Designing a nanobody against a YceI-like protein

The target is a lipid/polyisoprenoid-binding YceI-like domain-containing protein from the Telluria group.

Target sequence: MVAGDSLVAITVRRGGPLARMGHDHVVATRQLEGFVDLDQGRTELRFRLDQLTVDEAALRKEAGLDTQPSLDAIDGTRRNMFSKVLQAQAHPWVLVRAAFEAGTKDRLRAEITLHGVTREYKVPLHLREEGATVLASGTFTVRQTDFGITPFAVFGGALAVKDELELRFAISARR

Starting nanobody, numbered sequentially along the chain: QVQLVESGGGLVQPGRSLRLSCAASGYTLEDKDIAWYRQAPGKQRELVASIIPPFGEIYADSVKGRFTISRDNGKNTVYLQMNSLKPEDTAVYYCNVIDTNYWGQGTQVTVSS

A model of the two together, with the target as the first chain:
């Protein structure tokens, strides 16, 4: 069973010629549902898009983001992300099914469903077993366009969110 | 039909304040990307301030700390509060829904002794 101290954090970076005028963002969830099956070497996880936090100060610091957006900007980012970019009313869940690659415990084959589209990624991880607890952590990149999502852009693309999303996970599960 | 109407311009002395309004009809401004631009005689139109939900409020360097963009959803109106006005702020001010052809007709701001 996935523990409540688990975290998925996603760093969203800005790009384009006017990038200095914008902000990077971190979105995160600790509200993960699912299981890890060590005997079969697989996991199934899900979380809701409406449970994502935006720009927690501690997570921004860990990601090296020096600025702190105002509360109004955070609220606006959350609404834009939820309604316009992710279309979360139609696709409220992110689903993950993953298994170890054959012959290793250092990499997962992960199927991620987001925005109604499923894509496969090879995800490196560090796995640690501590009694009844399994701790899995790692980072990897996905592209919004892999899921049929158009990254946000303004001023004809001169200020935009990068297609690449930097994911960090720290999953704790108990037998 | 979409219409944006700017108002609140006028002639003021340096150091004074004005508040510009951009009221929309036929279009809901809430959560939209809205900008104020200005154009002085003989100059190109320049971005002054914008309110862009993913990035918050963005200001030209020349107006930072003096101008504030805001939005009143109940009135479907975006504002530009202009404090500490300088002669260099003299221009026609336009509101725009960013990356669309929706523009107002402009309001004149003149800052002069």
């Amino acid at each position: 069973m996935v523990a409540g101290d688990s975290l998925v954090a996603i760093t969203v970076r800005r790009g384009g010629p006017l990038a200095r005028m914008g902000h990077d963002h971190v979105v995160a969830t600790r509200q993960l549902e699912g299981f890890v099956d060590l005997d079969q070497g697989r996991t199934e996880l899900r979380f809701r898009l409406d449970q994502l936090t935006v720009d927690e100060a501690a997570l921004r610091k860990e990601a090296g983001l020096d600025t702190q957006p105002s509360l109004d900007a955070i609220d606006g980012t959350r609404r834009n992300m939820f309604s316009k970019v992710l279309q979360a009313q139609a696709h409220p869940w992110v689903l993950v099914r993953a298994a170890f690659e054959a012959g290793t415990k250092d990499r997962l084959r992960a199927e991620i469903t987001l925005h109604g589209v499923t894509r496969e990624y090879k995800v490196p991880l560090h796995l640690r077993e501590e009694g009844a607890t399994v701790l899995a952590s790692g980072t990897f990149t996905v592209r919004q366009t892999d899921f049929g999502i158009t990254p946000f852009a303004v001023f004809g693309g001169a200020l935009a969110v990068k297609d690449e999303l930097e994911l960090r996970f720290a999953i704790s599960a108990r037998r | 039909q979409v219409q944006l109407v700017e108002s609140g311009g006028g002639l003021v002395q340096p150091g004074r304040s004005l508040r510009l309004s951009c009221a929309a009809s036929g279009y809901t401004l809430e959560d939209k990307d809205i900008a104020w631009y200005r154009q002085a005689p003989g100059k190109q139109r320049e971005l002054v301030a914008s309110i862009i939900p993913p990035f918050g409020e963005i200001y030209a360097d020349s107006v930072k700390g003096r101008f504030t963009i805001s939005r009143d959803n109940g009135k479907n109106t975006v504002y530009l509060q202009m404090n500490s006005l300088k002669p260099e702020d003299t221009a026609v001010y336009y509101c725009n829904v960013i990356d669309t052809n929706y523009w107002g007709q402009g309001t004149q701001v003149t800052v002069s002794s």

All structures and binding outcomes here are computed predictions, not measurements.

The first design combines D31->N in the binder's CDR1 with F55->L in CDR2. Predicted affinity decreases relative to the starting nanobody, which remains the baseline. The mutations remove a negative charge and an aromatic ring, but neither nanobody is placed reliably on the target, so contacts cannot explain the loss.

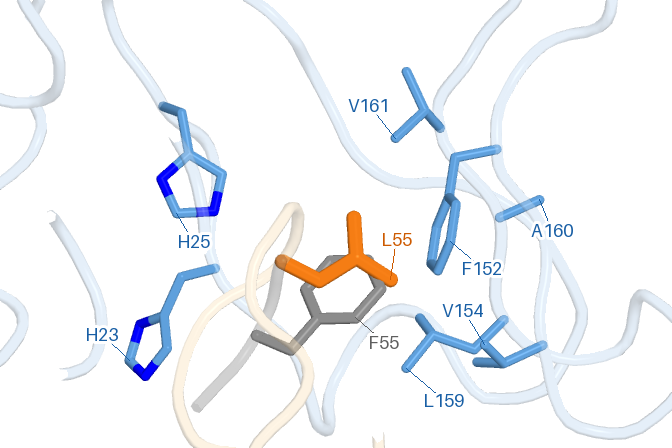
F55->L near target H23, F152 and L159, with the old side chain in gray, the new one in orange and target residues in blue. These views use one predicted model apiece and draw its polar contacts as dashes; the discussion ignores those that don't recur across predictions.

With I52->L in CDR2, predicted affinity also decreases. Leucine keeps the size and hydrophobicity of isoleucine but branches farther from the backbone. Shape may therefore matter here, though the binding geometry is too uncertain to say how.

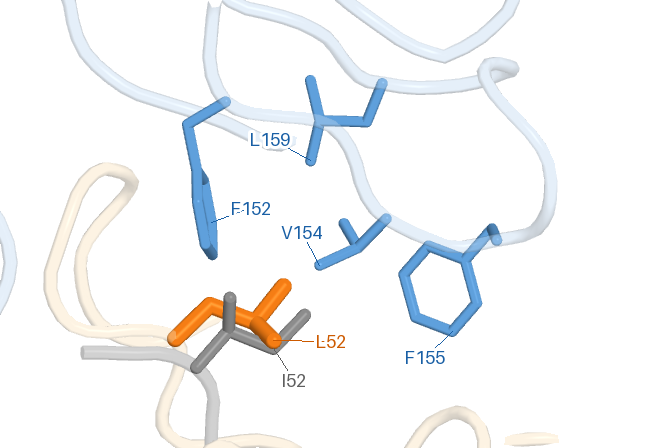
I52->L beside target F152, V154, F155 and L159.

Pairing F55->Q with G56->F makes the modelled interface deteriorate. In effect, the aromatic ring moves one step along CDR2 and replaces a flexible glycine. Without a dependable model of the complex, the cause stays open.

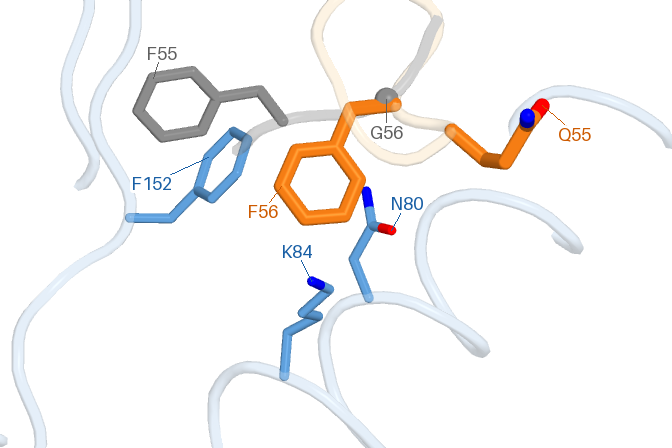
F55->Q and G56->F near target N80, K84 and F152, with the old binder laid onto the new pose.

The next design carries G56->S in CDR2 and D99->N in CDR3, and its predicted affinity decreases. Serine restricts the backbone more than glycine, and asparagine removes a charge. Either could be responsible, and the placement on the target is still unresolved.

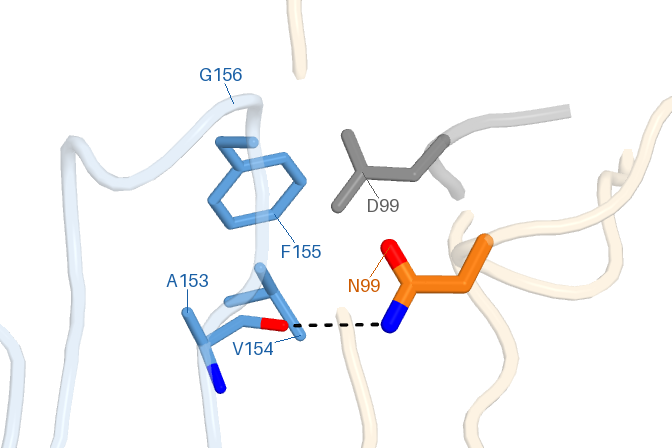
D99->N near target A153, V154, F155 and G156.

For F55->Q alone, the modelled interface deteriorates as well. There are no trustworthy contacts to inspect, but every design that has removed the ring at binder position 55 has fallen below the baseline, suggesting that a large aromatic side chain is useful there.

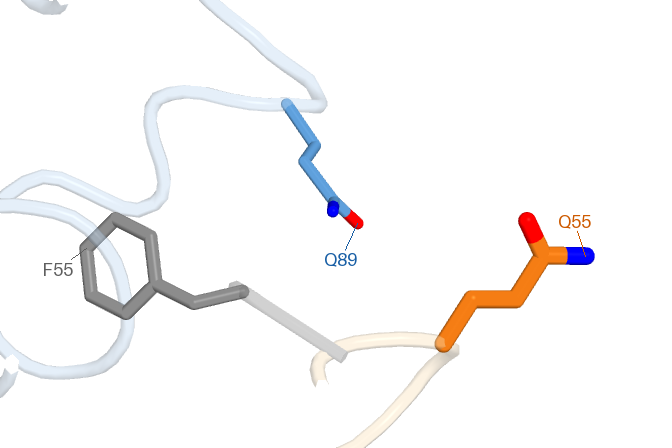
F55->Q near target Q89, with the old binder laid onto the new pose.

F55->W and E57->K come together in CDR2, and predicted affinity increases. For the first time, the nanobody has a well-defined position on the target. Its W55 rests against target G22, H23, F152, L159, A160 and V161, and forms a hydrogen bond to the backbone of H23. Tryptophan seems suited to this largely nonpolar patch of loops, offering a broader ring than phenylalanine and an NH donor that phenylalanine lacks. Binder K57 makes no lasting contact, so W55 is the likelier cause, although the two are not tested apart. Both enter the baseline.

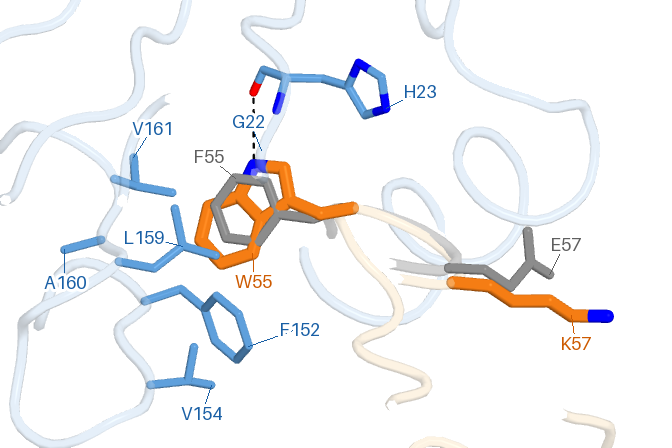
F55->W and E57->K, shown with target G22, H23, F152, L159 and V161.

With P54->L, also in CDR2, the modelled interface improves. The proline lay against target N80 and F152, with its backbone hydrogen-bonded to H25 and T77. Leucine keeps the bond to H25 and the contact with F152, and now packs against H25 and T77. The bond to T77 and the N80 contact go, as does the contact between binder D33 and target V154. A longer hydrophobic side chain may better fill the space between the target's H25 strand and T77 helix, or removing proline may let the loop adjust. L54 is carried forward.

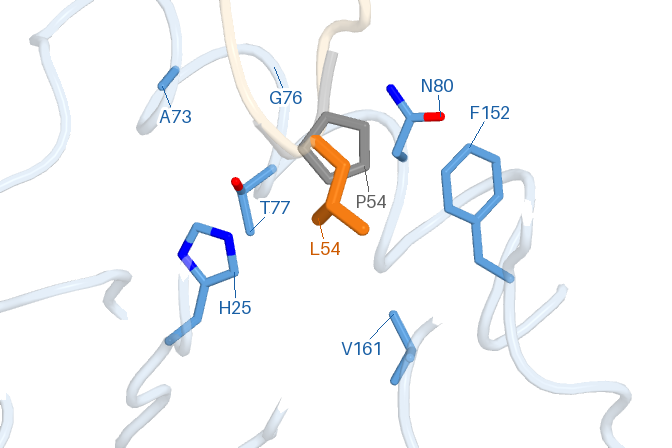
P54->L among target H25, T77, N80 and F152.

The CDR2 mutations L54->E and I58->T bring a large decrease in predicted affinity. In the baseline, L54 lies against target H25, T77 and F152, and I58 against target M21; the variant no longer has a reliable placement. Burying a carboxylate is costly, and threonine offers methionine less nonpolar surface, so both mutations may contribute.

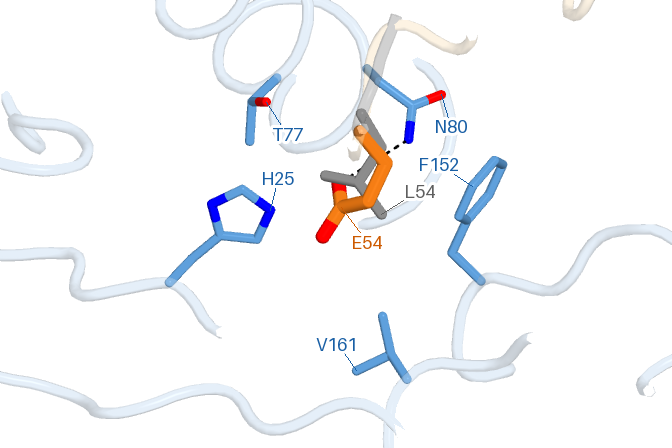
L54->E among target H25, T77, N80, F152 and V161.

When D31->Y in CDR1 is combined with I98->Y in CDR3, the modelled interface deteriorates sharply. Binder D31 had packed against target R79, formed a salt bridge with it, and used its backbone to hydrogen-bond to K84. Binder I98 had touched target V154 and F155. Tyrosine cannot replace the charge pairing on this basic helix and may be too bulky at 98, but the new complex is too uncertain to confirm either idea.

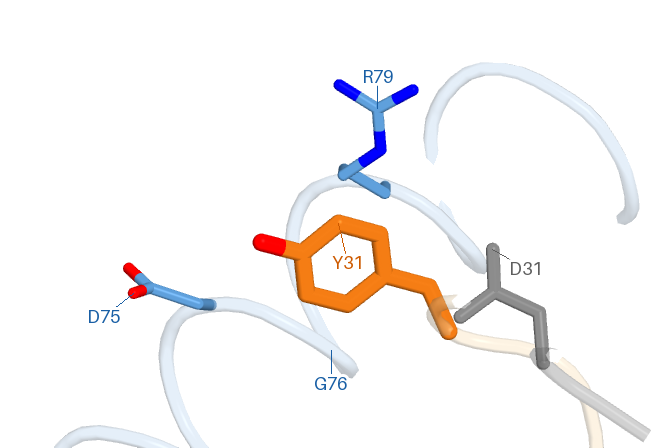
D31->Y near target D75, G76 and R79.

Next come S50->R and L54->N in CDR2, and predicted affinity decreases steeply. The small S50 only grazed target F155, so a long, charged arginine may not fit there. Asparagine is close to leucine in size but puts a polar amide where L54 met target H25, T77 and F152. These are inferences from the baseline, since the variant's binding geometry is unclear.

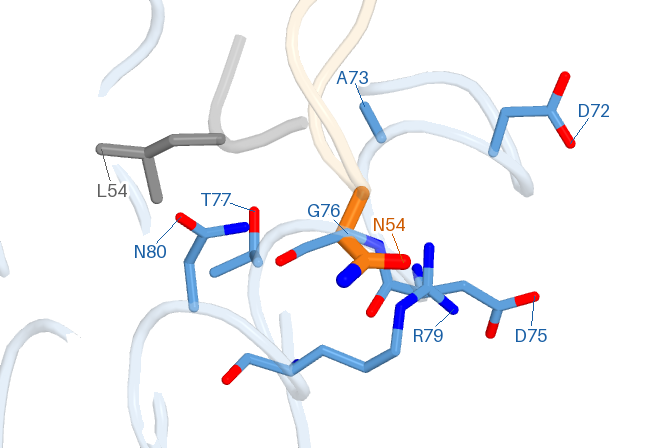
L54->N near target G76, T77, R79 and N80, with the variant laid onto the earlier design's pose.

A design with K32->Y in CDR1 and I52->E in CDR2 shows a severe deterioration of the modelled interface, and no dependable arrangement emerges. Binder K32 had only brushed target K84, whereas I52 sat against F152, V154 and F155. Putting a charge against that hydrophobic target loop is the more plausible problem, though the tyrosine cannot be ruled out.

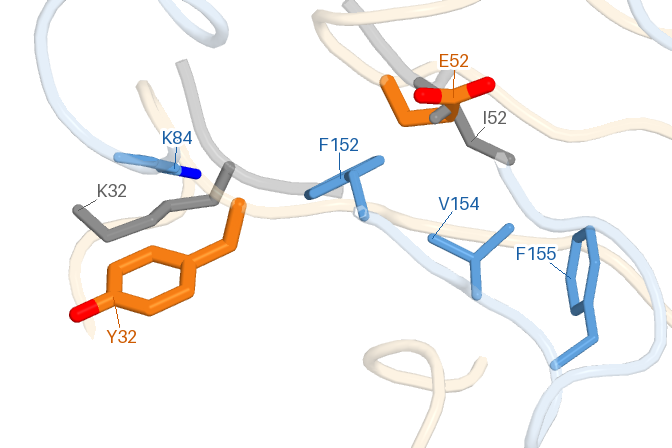
I52->E and K32->Y with target K84, F152, V154 and F155.

For I52->F together with I58->T, predicted affinity again decreases greatly. The isoleucines had contacted the target's F152, V154 and F155 patch and M21, respectively, and the variant cannot be positioned with confidence. Phenylalanine is hydrophobic but may be too large at 52. However, I58->T has now appeared in two heavy losses and could account for much of both.

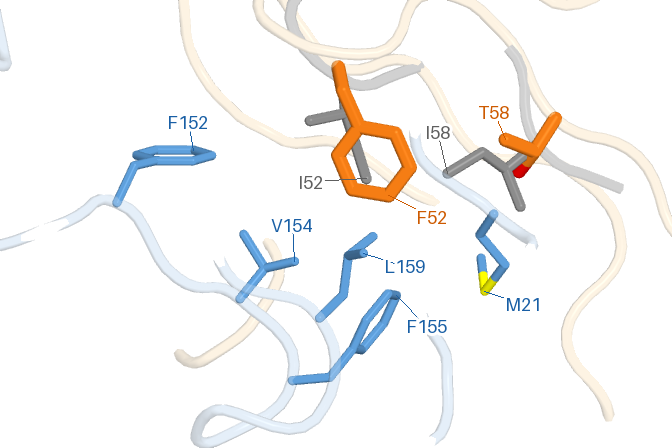
I52->F and I58->T with target M21, F152, V154 and F155.

Combining K32->A in CDR1 with T100->I in CDR3 increases predicted affinity. Direct contacts do not explain this: A32, like the lysine, only skims target K84, and neither residue at 100 engages the target consistently. The differences lie elsewhere. Binder D99 gains a salt bridge with target K84, giving up its contact with V154 and its hydrogen bond to the F155 backbone. Binder S50 settles against target F155, the W55 backbone gains a hydrogen bond to target H23, and binder I98 leaves target V154. Removing a positive charge near K84 may ease repulsion, but neither mutation is isolated. Both join the baseline.

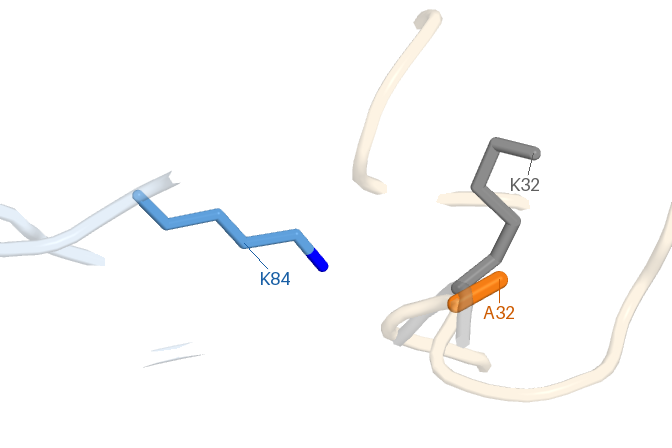
K32->A beside target K84.

After I52->V, predicted affinity is essentially unchanged. The shorter valine still meets target F152 and V154 but no longer reaches F155. Meanwhile, binder I58 picks up target F155 and binder I98 regains target V154, while the hydrogen bond from the W55 backbone to target H23 is lost. Neighbors appear to compensate for the smaller side chain. The baseline keeps I52.

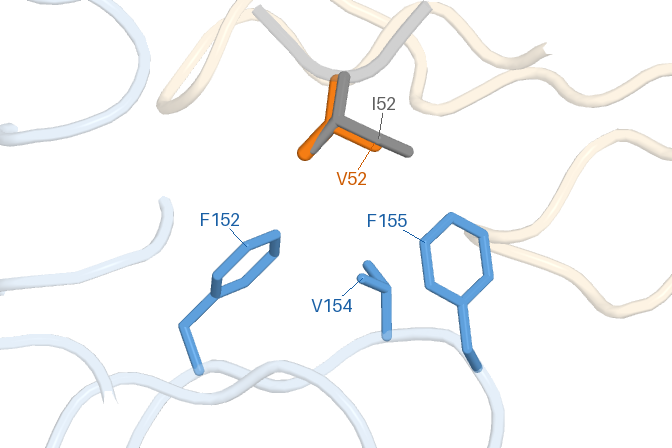
I52->V beside target F152, V154 and F155.

With D33->L in CDR1 and S50->T in CDR2, the modelled interface deteriorates greatly. Leucine preserves the aspartate's contact with target F152 but loses its salt bridge to K84, and threonine makes only glancing contact with F155. CDR2 also rearranges its contacts: I52 loses target F155, P53 gains G76, and L54 trades H25 and V85 for T77 and N80. The lost charge pair is a likely cost, and threonine's extra methyl group may disturb the packing too.

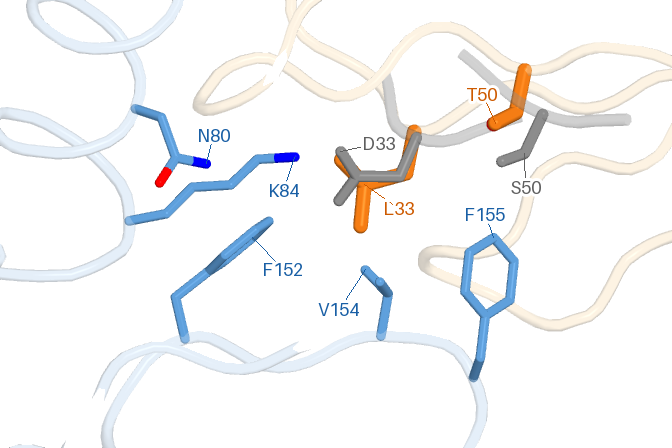
D33->L and S50->T with target N80, K84, F152 and F155.

D33->G in CDR1 with P53->L in CDR2 produces a large decrease in predicted affinity. Glycine keeps neither the salt bridge to target K84 nor the contact with F152. Binder P53 had rested on target N80 and hydrogen-bonded through its backbone to T77, whereas L53 meets G76 instead. Binder L54 gains packing and a backbone hydrogen bond with target T77, and I98 regains target V154. However, S50 loses target F155, L54 loses V85, and the W55 backbone loses its bond to H23. Both designs that remove D33 fare poorly, which points to its salt bridge, although each carries a second mutation.

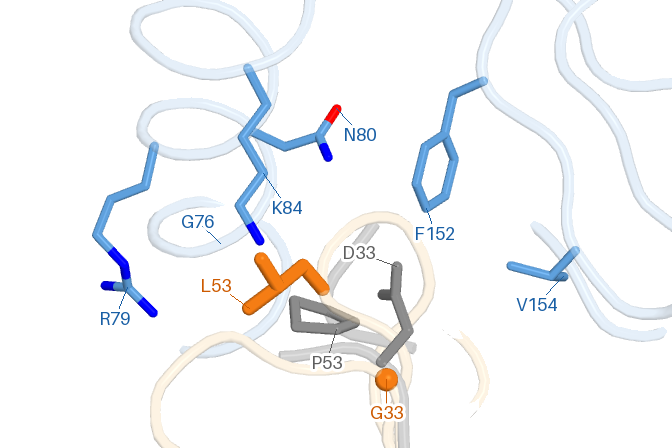
P53->L and D33->G with target G76, N80, K84 and F152.

The best design overall carries K32->A, P54->L, F55->W, E57->K and T100->I. Its predicted affinity is far higher than that of the starting nanobody, and its interface is modelled with confidence.

Final sequence: QVQLVESGGGLVQPGRSLRLSCAASGYTLEDADIAWYRQAPGKQRELVASIIPLWGKIYADSVKGRFTISRDNGKNTVYLQMNSLKPEDTAVYYCNVIDINYWGQGTQVTVSS

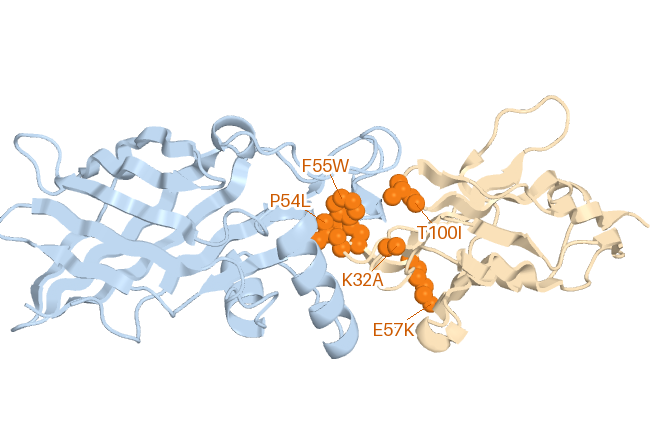
The whole final complex, with the target in pale blue, the binder in pale orange and the side chains that differ from the start as orange spheres.

Against this target, the predictions favor a hydrophobic CDR2 built around tryptophan at binder position 55. In the final model, W55 contacts target R14, G22, H23, F152, V154, L159, A160 and V161, and hydrogen-bonds with H23 through both side chain and backbone. Leucine at 54 suits target H25, V85 and F152, while isoleucine or valine at 52 suits the loop around F152 and V154. Supporting these, binder P53 meets target T77 and N80, I58 covers target M21, and the small S50 and framework L47 lie against target F155.

Around that core, the predictions favor acidic binder residues facing the target's basic ones: D31 with R79, D33 and D99 with K84, and framework D61 with R20. A small neutral residue at 32 is compatible with this arrangement. They disfavor glutamine at 55 and leucine at 52, at least in the starting nanobody. On the less direct evidence of paired mutations, they also argue against polar or charged residues at 52, 54 and 58, extra bulk at 50, 52 and 98, replacing P53, and removing the aspartates that face the target's R79 and K84.